Tuning a nanobody against an archaeal ACT domain-containing protein

Target, an ACT domain-containing protein from Archaea: MMEIVSVFIQNMPGRLSQIMRELERFAIHGFSISDAGDFGIVQLCVEEPRAAMERLKQHDLIAHLTPALGIGKGDMNTVIEAFEEAGINIDEAIYAAIIDGEPMAVLKVSDTEHALDVLESTGITYR

Starting nanobody, numbered sequentially along its chain: EVQLVESGGGLVQAGGSLRLSCVASGIGAGLDFAAWYRQPPGNERDWVATIADDQTKYADSVKGRFTVSRDNAKNTLYLQMNSLEPEDTATYYCWDFDKRIWGQGTLVTVSS

The predicted pose of the binder on its target:
Amino acid sequence: MMEIVSVFIQNMPGRLSQIMRELERFAIHGFSISDAGDFGIVQLCVEEPRAAMERLKQHDLIAHLTPALGIGKGDMNTVIEAFEEAGINIDEAIYAAIIDGEPMAVLKVSDTEHALDVLESTGITYR
Amino acid sequence: EVQLVESGGGLVQAGGSLRLSCVASGIGAGLDFAAWYRQPPGNERDWVATIADDQTKYADSVKGRFTVSRDNAKNTLYLQMNSLEPEDTATYYCWDFDKRIWGQGTLVTVSS
């Protein structure tokens, strides 16, 4: 189980660039943006998520660590099918992340404990 | 299934105070990353306040008058509203960013 940094932002113009500037020295493996109208959530997969979160908090950004699952791209079809059979929804994803040289998808799911049980039963390596 | 239920709304005179509650129930309920929104009559929902762990942020229109807080033991999010103005009249909703769900809303009416 890995953690990603979720950042609440309002007035989107300029906020993403602020986040990227503050995290300039961090290894960012990927990110995604969810827009809900008058606010957005930026989710970042970074090498040191707690340190990155604290850096953002020091610069007056609301940041939160969110649990997520790292799945190798070659396993994605198997994982999607297994989650469908188990009634687990993939709520958000960071596609095309590269972690330790491997292309991966980082998934936020509807039921993390159930998803872990499903992944253990399949034998698929996950982070 | 997680459900959010707001309460504490009502009629109050300008200058008064109210405390709203949002109770989360169901497996995985937590409100660790959550917000209050409000919808004035005939208007769209406006952001009011966000809480994430120990951090809070407020809309300019409520800053200094409203306080968001959380009681983890009760899975409850609070909005303390002081120095209420007629412009604060709205249905107030809580939102869970992790579960991506809304509550049903609670009506606050501030009279002159």

All structures and binding changes here are a model's predictions for each variant, not measurements.

Step 1. The starting nanobody, the first reference, received D32S in CDR1 and T50I and K57F in CDR2. D32 had grazed target H64, T50 had rested on target F8 and I62, and binder K57 had touched target I62 near the like-charged R15. At first pass, the trio seemed to hurt predicted binding. No reliable pose emerged to explain why.

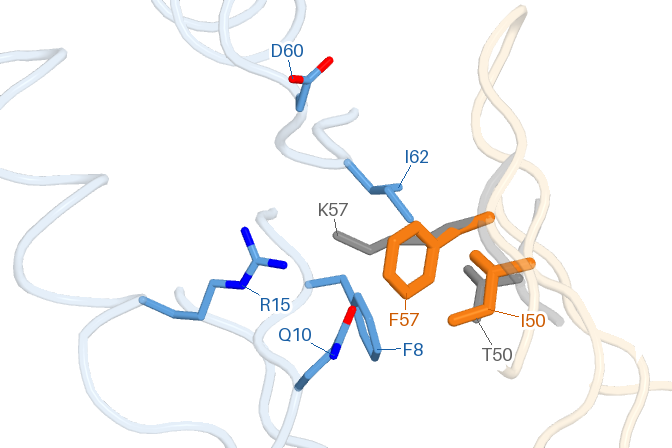
K57F and T50I near target F8, R15 and I62, with old side chains gray, new ones orange and target residues blue. Here and below, any dashes link polar atoms that lie close in one sampled model; a bond that most other predictions lack is treated as absent in the text.

Step 2. Next came F33Y, D53Y and D98Y. F33 had covered target S6, F8, I41 and H64, D53 had hydrogen-bonded to H64, and the backbone of D98 to target K108. Carrying these tyrosines, the binder formed a weaker predicted interaction than the reference. Its placement was uncertain; the added bulk may have crowded the interface.

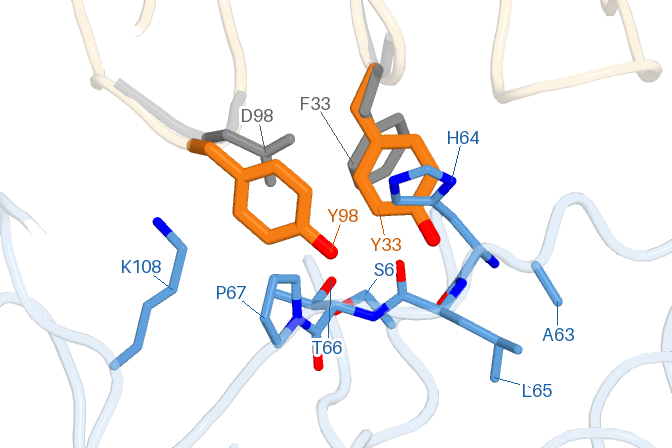
F33Y and D98Y, laid onto the earlier pose, near target S6, H64 and K108.

Step 3. T50H, Q55L and K57M altered three CDR2 residues that had all touched target I62. Q55 had also lain against target K57 and hydrogen-bonded to the backbone of L61 and A63. Introducing them brought a decline in predicted binding. Without a trustworthy pose, no single mutation could be blamed.

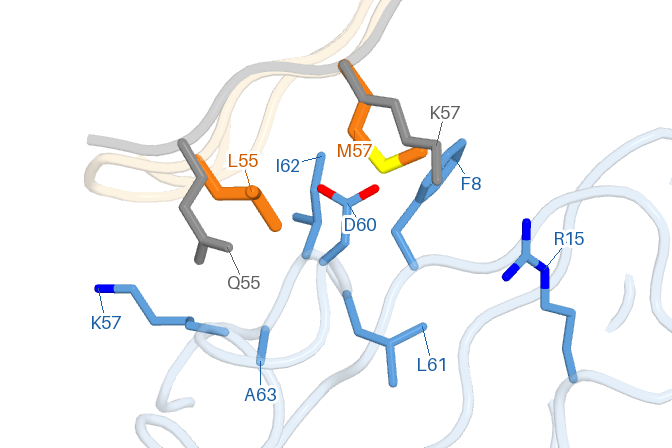
K57M and Q55L, laid onto the earlier pose, near target R15, L61 and I62.

Step 4. Q55L was tried alone, replacing the amide that had bonded to the target backbone. In a word, the prediction was better, and this became the reference. Leucine gave up those bonds but still touched target K57 and I62, whose hydrocarbon portions probably suited it. Binder D53 left target H64 and took over D54's salt bridge to target K57, while framework W47 reached target D38.

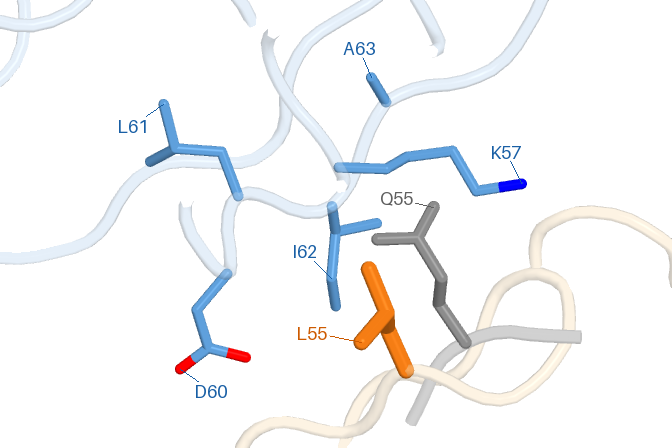
Q55L beside target K57, L61, I62 and A63.

Step 5. F33V was paired with F97Y in CDR3. Both phenylalanines had sat on target F8 and I41, with F33 also touching H64 and F97 touching F39. On a quick look, the pair seemed to hurt predicted binding badly. No dependable pose remained; changing both rings in this setting may have unsettled their shared hydrophobic patch.

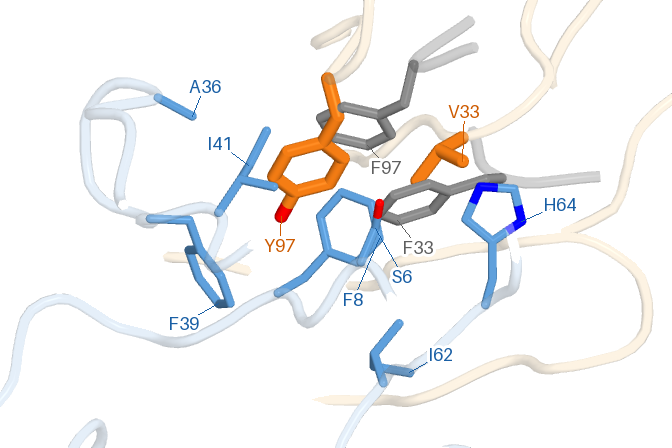
F97Y and F33V near target F8, F39, I41 and H64.

Step 6. D32K and T56R placed positive charges where the old residues had only brushed target H64 and I62, respectively. With them, the modelled interaction was far weaker than the reference's. The binder could not be placed reliably, and such light original contacts did not explain the drop.

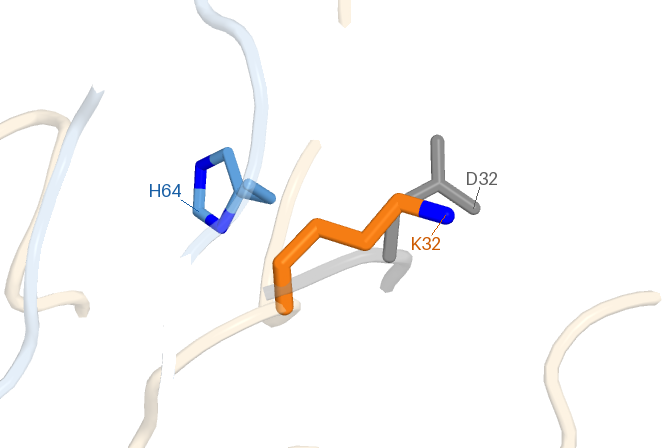
D32K near target H64.

Step 7. D98P and R100N changed CDR3. D98 had hydrogen-bonded to target H64 and, through its backbone, to K108; R100 had touched target D91 and formed a salt bridge with E92. The result was a steep decline in predicted binding, with no credible pose. Removing both charged contacts may have been too much while position 97 held phenylalanine.

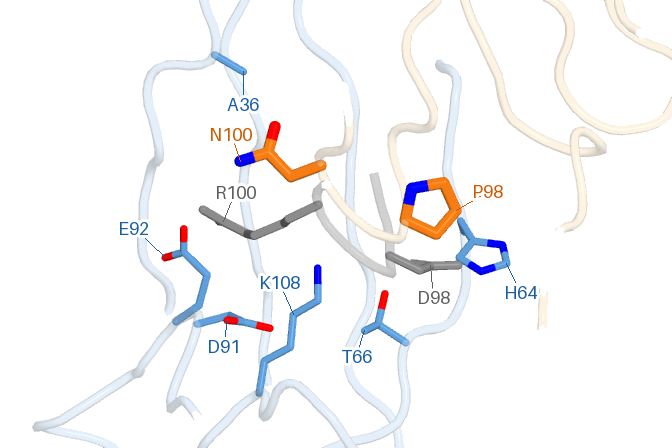
D98P and R100N near target H64, D91, E92 and K108.

Step 8. T50I, L55Q and F97Y were combined. T50 had touched target F8 and I62, L55 target K57 and I62, and F97 target F8, F39 and I41. The prediction, in a word, was neutral, so the reference stayed. I50 kept threonine's partners and Q55 regained its bond to the target L61 backbone, but Y97 and F33 both left F8. Gains and losses may have cancelled.

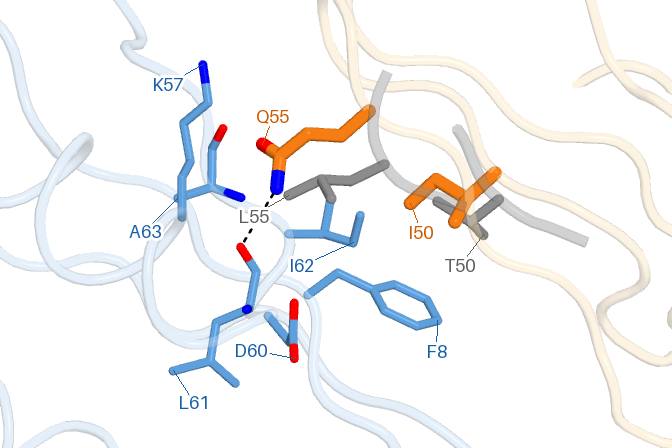
L55Q and T50I near target F8, K57, L61 and I62.

Step 9. L55Q, T56N and R100N introduced three amides. L55 had leaned on target K57 and I62, T56 had skimmed I62, and R100 had paired with target E92. A first reading suggested harm to predicted binding. The pose was unresolved, although losing the salt bridge without compensation could have contributed.

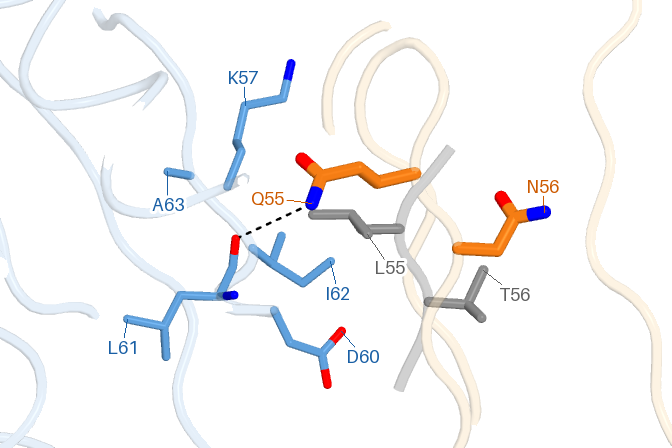
L55Q and T56N near target K57, L61 and I62.

Step 10. T56V swapped a hydroxyl for a methyl group on a residue that had scarcely met target I62. Carrying it, the binder was predicted to interact far more weakly than the reference. No convincing pose appeared, and the contacts offered no explanation.

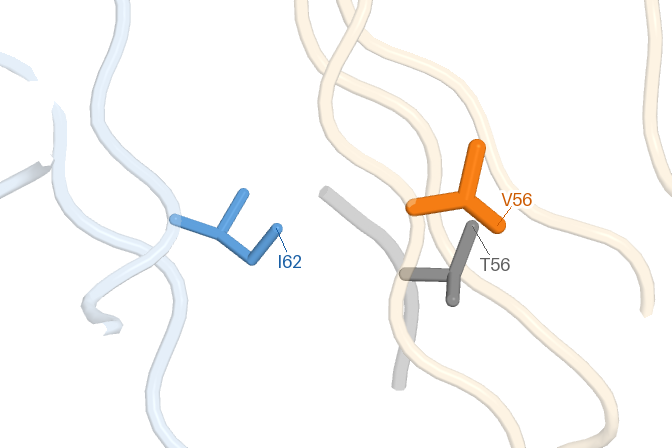
T56V near target I62.

Step 11. F97Y was joined with R100N. F97 had lain on target F8, F39 and I41, and R100 had engaged target D91 and E92. Introducing both improved predicted binding, giving a new reference. Y97 hydrogen-bonded to target S6 and Q43, touched I41, T66 and K108, and made a backbone bond to K108. N100 exchanged the salt bridge for a hydrogen bond to target D91. Tyrosine probably suited this border between hydrophobic and polar residues, but neither mutation was tested alone.

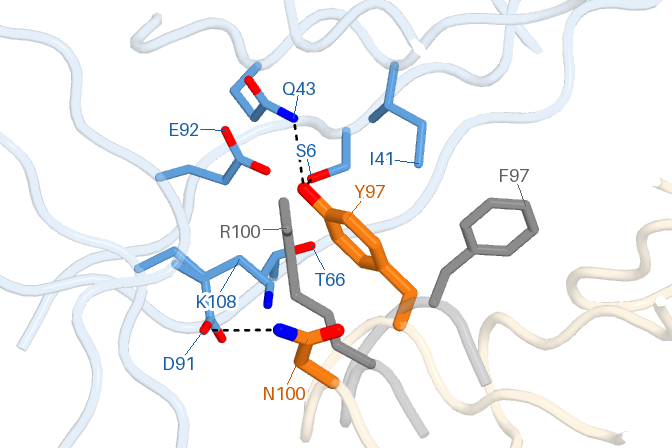
F97Y and R100N near target S6, Q43, D91 and K108.

Step 12. T50I, L55Q and D98P followed. T50 and L55 had flanked target I62, while D98 had hydrogen-bonded to target H64, T66 and K108. Summed up in a word, the prediction was worse. I50 touched only target F8, Q55 bonded to the L61 backbone, and P98 kept just its backbone bond to K108. The lost aspartate bonds may have gone uncompensated here.

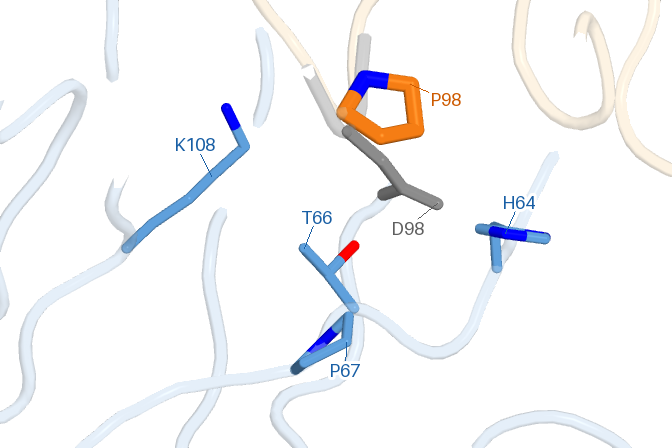
D98P near target H64, T66 and K108.

Step 13. F33V accompanied L55Q and D98P. F33 had spanned target S6, F8, I41, I62 and H64; L55 and D98 had the contacts just described. At a glance, the set seemed neutral for predicted binding and was not kept. V33 touched only target F8 and H64, while Q55 and P98 behaved as in step 12. Binder Y97 reached F8, perhaps using space the smaller valine freed.

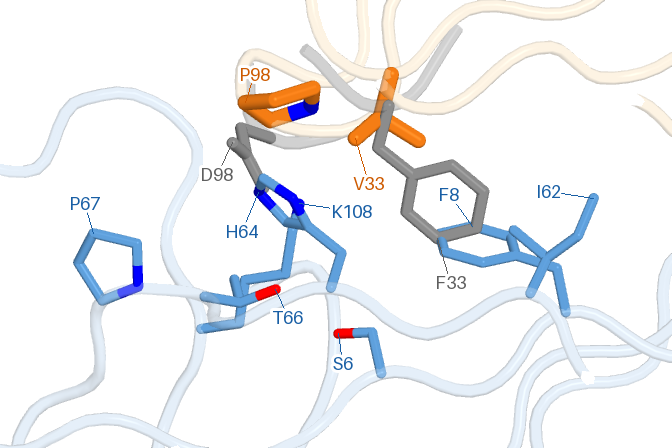
D98P and F33V near target F8, H64 and K108.

Step 14. F33Y, A59I and D98E each enlarged a side chain. F33 and D98 had both contacted target H64, whereas A59 had no consistent partner. With these, the computed interaction was much weaker than the reference's. No firm pose emerged; as in step 2, extra bulk at positions 33 and 98 may have fitted poorly.

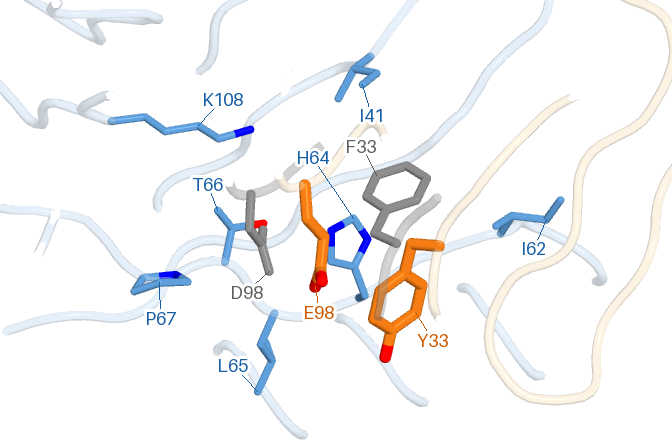
F33Y and D98E near target I41, H64, T66 and K108.

Step 15. F33V, T50I and D98P came together. F33 and T50 had shared target F8 and I62, and D98 had bonded to target H64, T66 and K108. Their introduction raised predicted binding, and all three entered the reference. V33 touched target F8 and H64, I50 bridged F8 and F39, Y97 gained F8, and P98 kept the backbone bond to K108. Repacking around F8 was a plausible cause, apparently needing this combination, given steps 12 and 13.

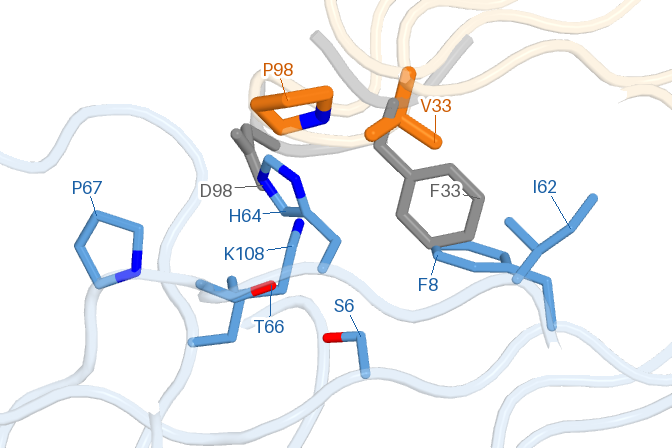
D98P and F33V beside target F8, I62, H64 and K108.

Step 16. T56N was tested alone, where threonine had grazed target I62. One word covered the prediction: neutral, leaving the reference unchanged. Asparagine grazed I62 likewise. Set against step 10, this hinted that a small polar residue suited the position.

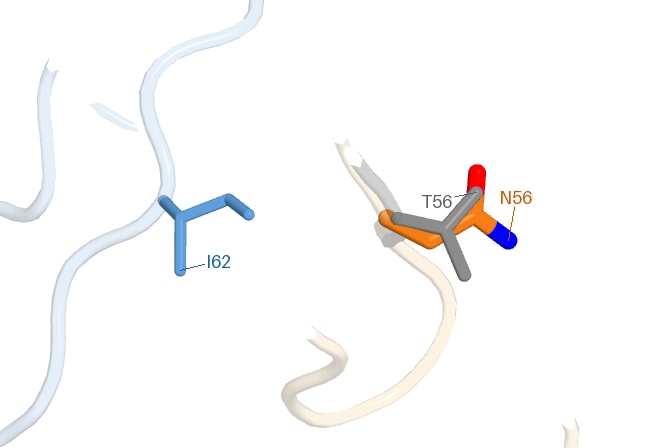
T56N near target I62.

Step 17. A34V was combined with L55Q and T56N. A34 had lacked a stable partner, L55 had rested on target I62, and T56 had brushed it. On first inspection, predicted binding seemed unchanged, and the reference stood. V34 found no partner and N56 stayed peripheral. Q55 added target K57 and the L61 backbone, and binder W95 reached target I41, without evident benefit.

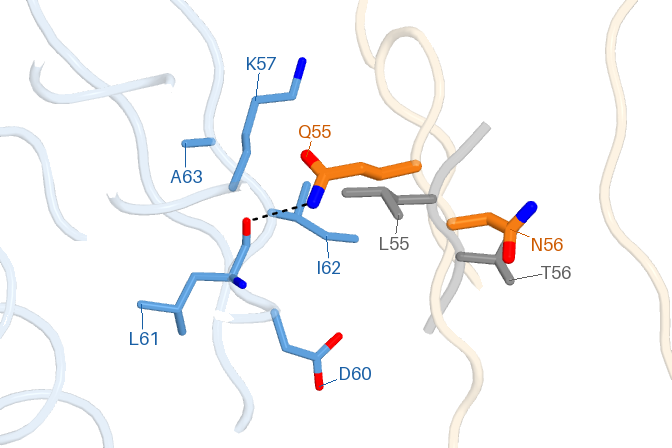
L55Q and T56N beside target K57, L61 and I62.

Step 18. Y58E joined L55Q and T56N. The backbone of Y58 had hydrogen-bonded to target Q10, and the other two had met only target I62. Carrying all three, the binder formed a far stronger predicted interaction and became the reference. E58 made no lasting contact and N56 still skimmed I62, but Q55 bonded to the backbone of both target L61 and A63. Binder D53 returned to target H64, D54 to target K57, and A52 reached target F8. Step 17 suggested that Y58E helped CDR2 settle, though it was never isolated.

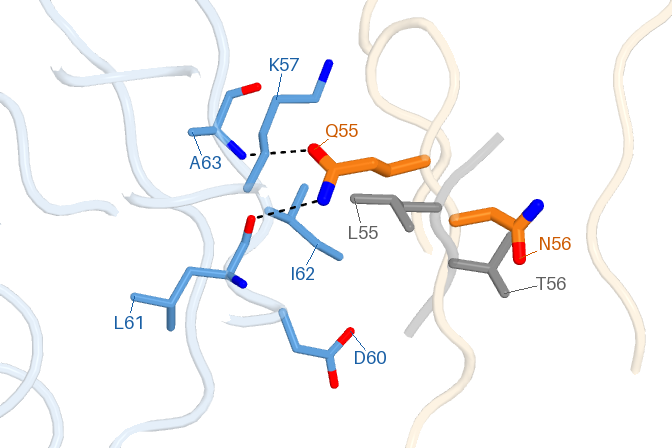
L55Q and T56N near target K57, L61, I62 and A63.

The step 18 design was the best overall, predicted to bind far better than the start, with a confidently modelled interface. It carried F33V, T50I, T56N, Y58E, F97Y, D98P and R100N, with Q55 restored.

Final sequence: EVQLVESGGGLVQAGGSLRLSCVASGIGAGLDVAAWYRQPPGNERDWVAIIADDQNKEADSVKGRFTVSRDNAKNTLYLQMNSLEPEDTATYYCWDYPKNIWGQGTLVTVSS

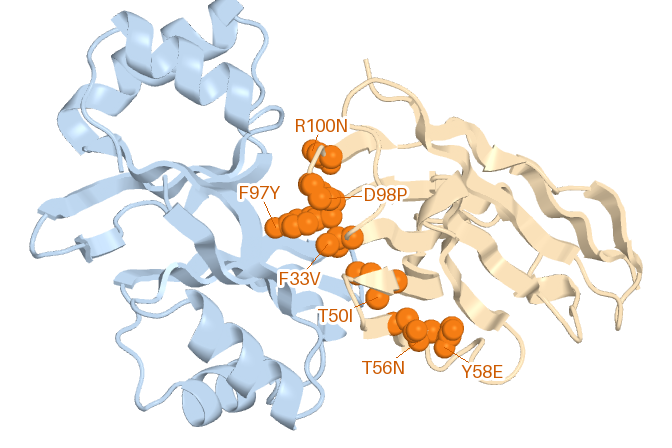
The final complex, with the target pale blue, the binder pale orange and side chains differing from the start as orange spheres.

For this target, the predictions favor hydrophobic cover over its F8, F39 and I41, supplied by binder V33, W47, I50, A52, W95 and Y97. Around that patch they favor polar partners: the Y97 hydroxyl for target S6, N100 for target D91, D53 for target H64 and D54 for target K57. Binder Q55 suited the target backbone at L61 and A63 in the final setting, although leucine was preferred earlier. Position 56 tolerated threonine or asparagine, and E58 belonged to the best combination without a steady contact of its own.

The predictions argue against valine at binder position 56. With less certainty, since these changes came in groups, they also disfavor enlarging 33 and 98, placing positive charges at 32 and 56, and replacing D32 or binder K57. Several mutations in the final design had appeared in losing variants, so each was best judged together with its neighbors.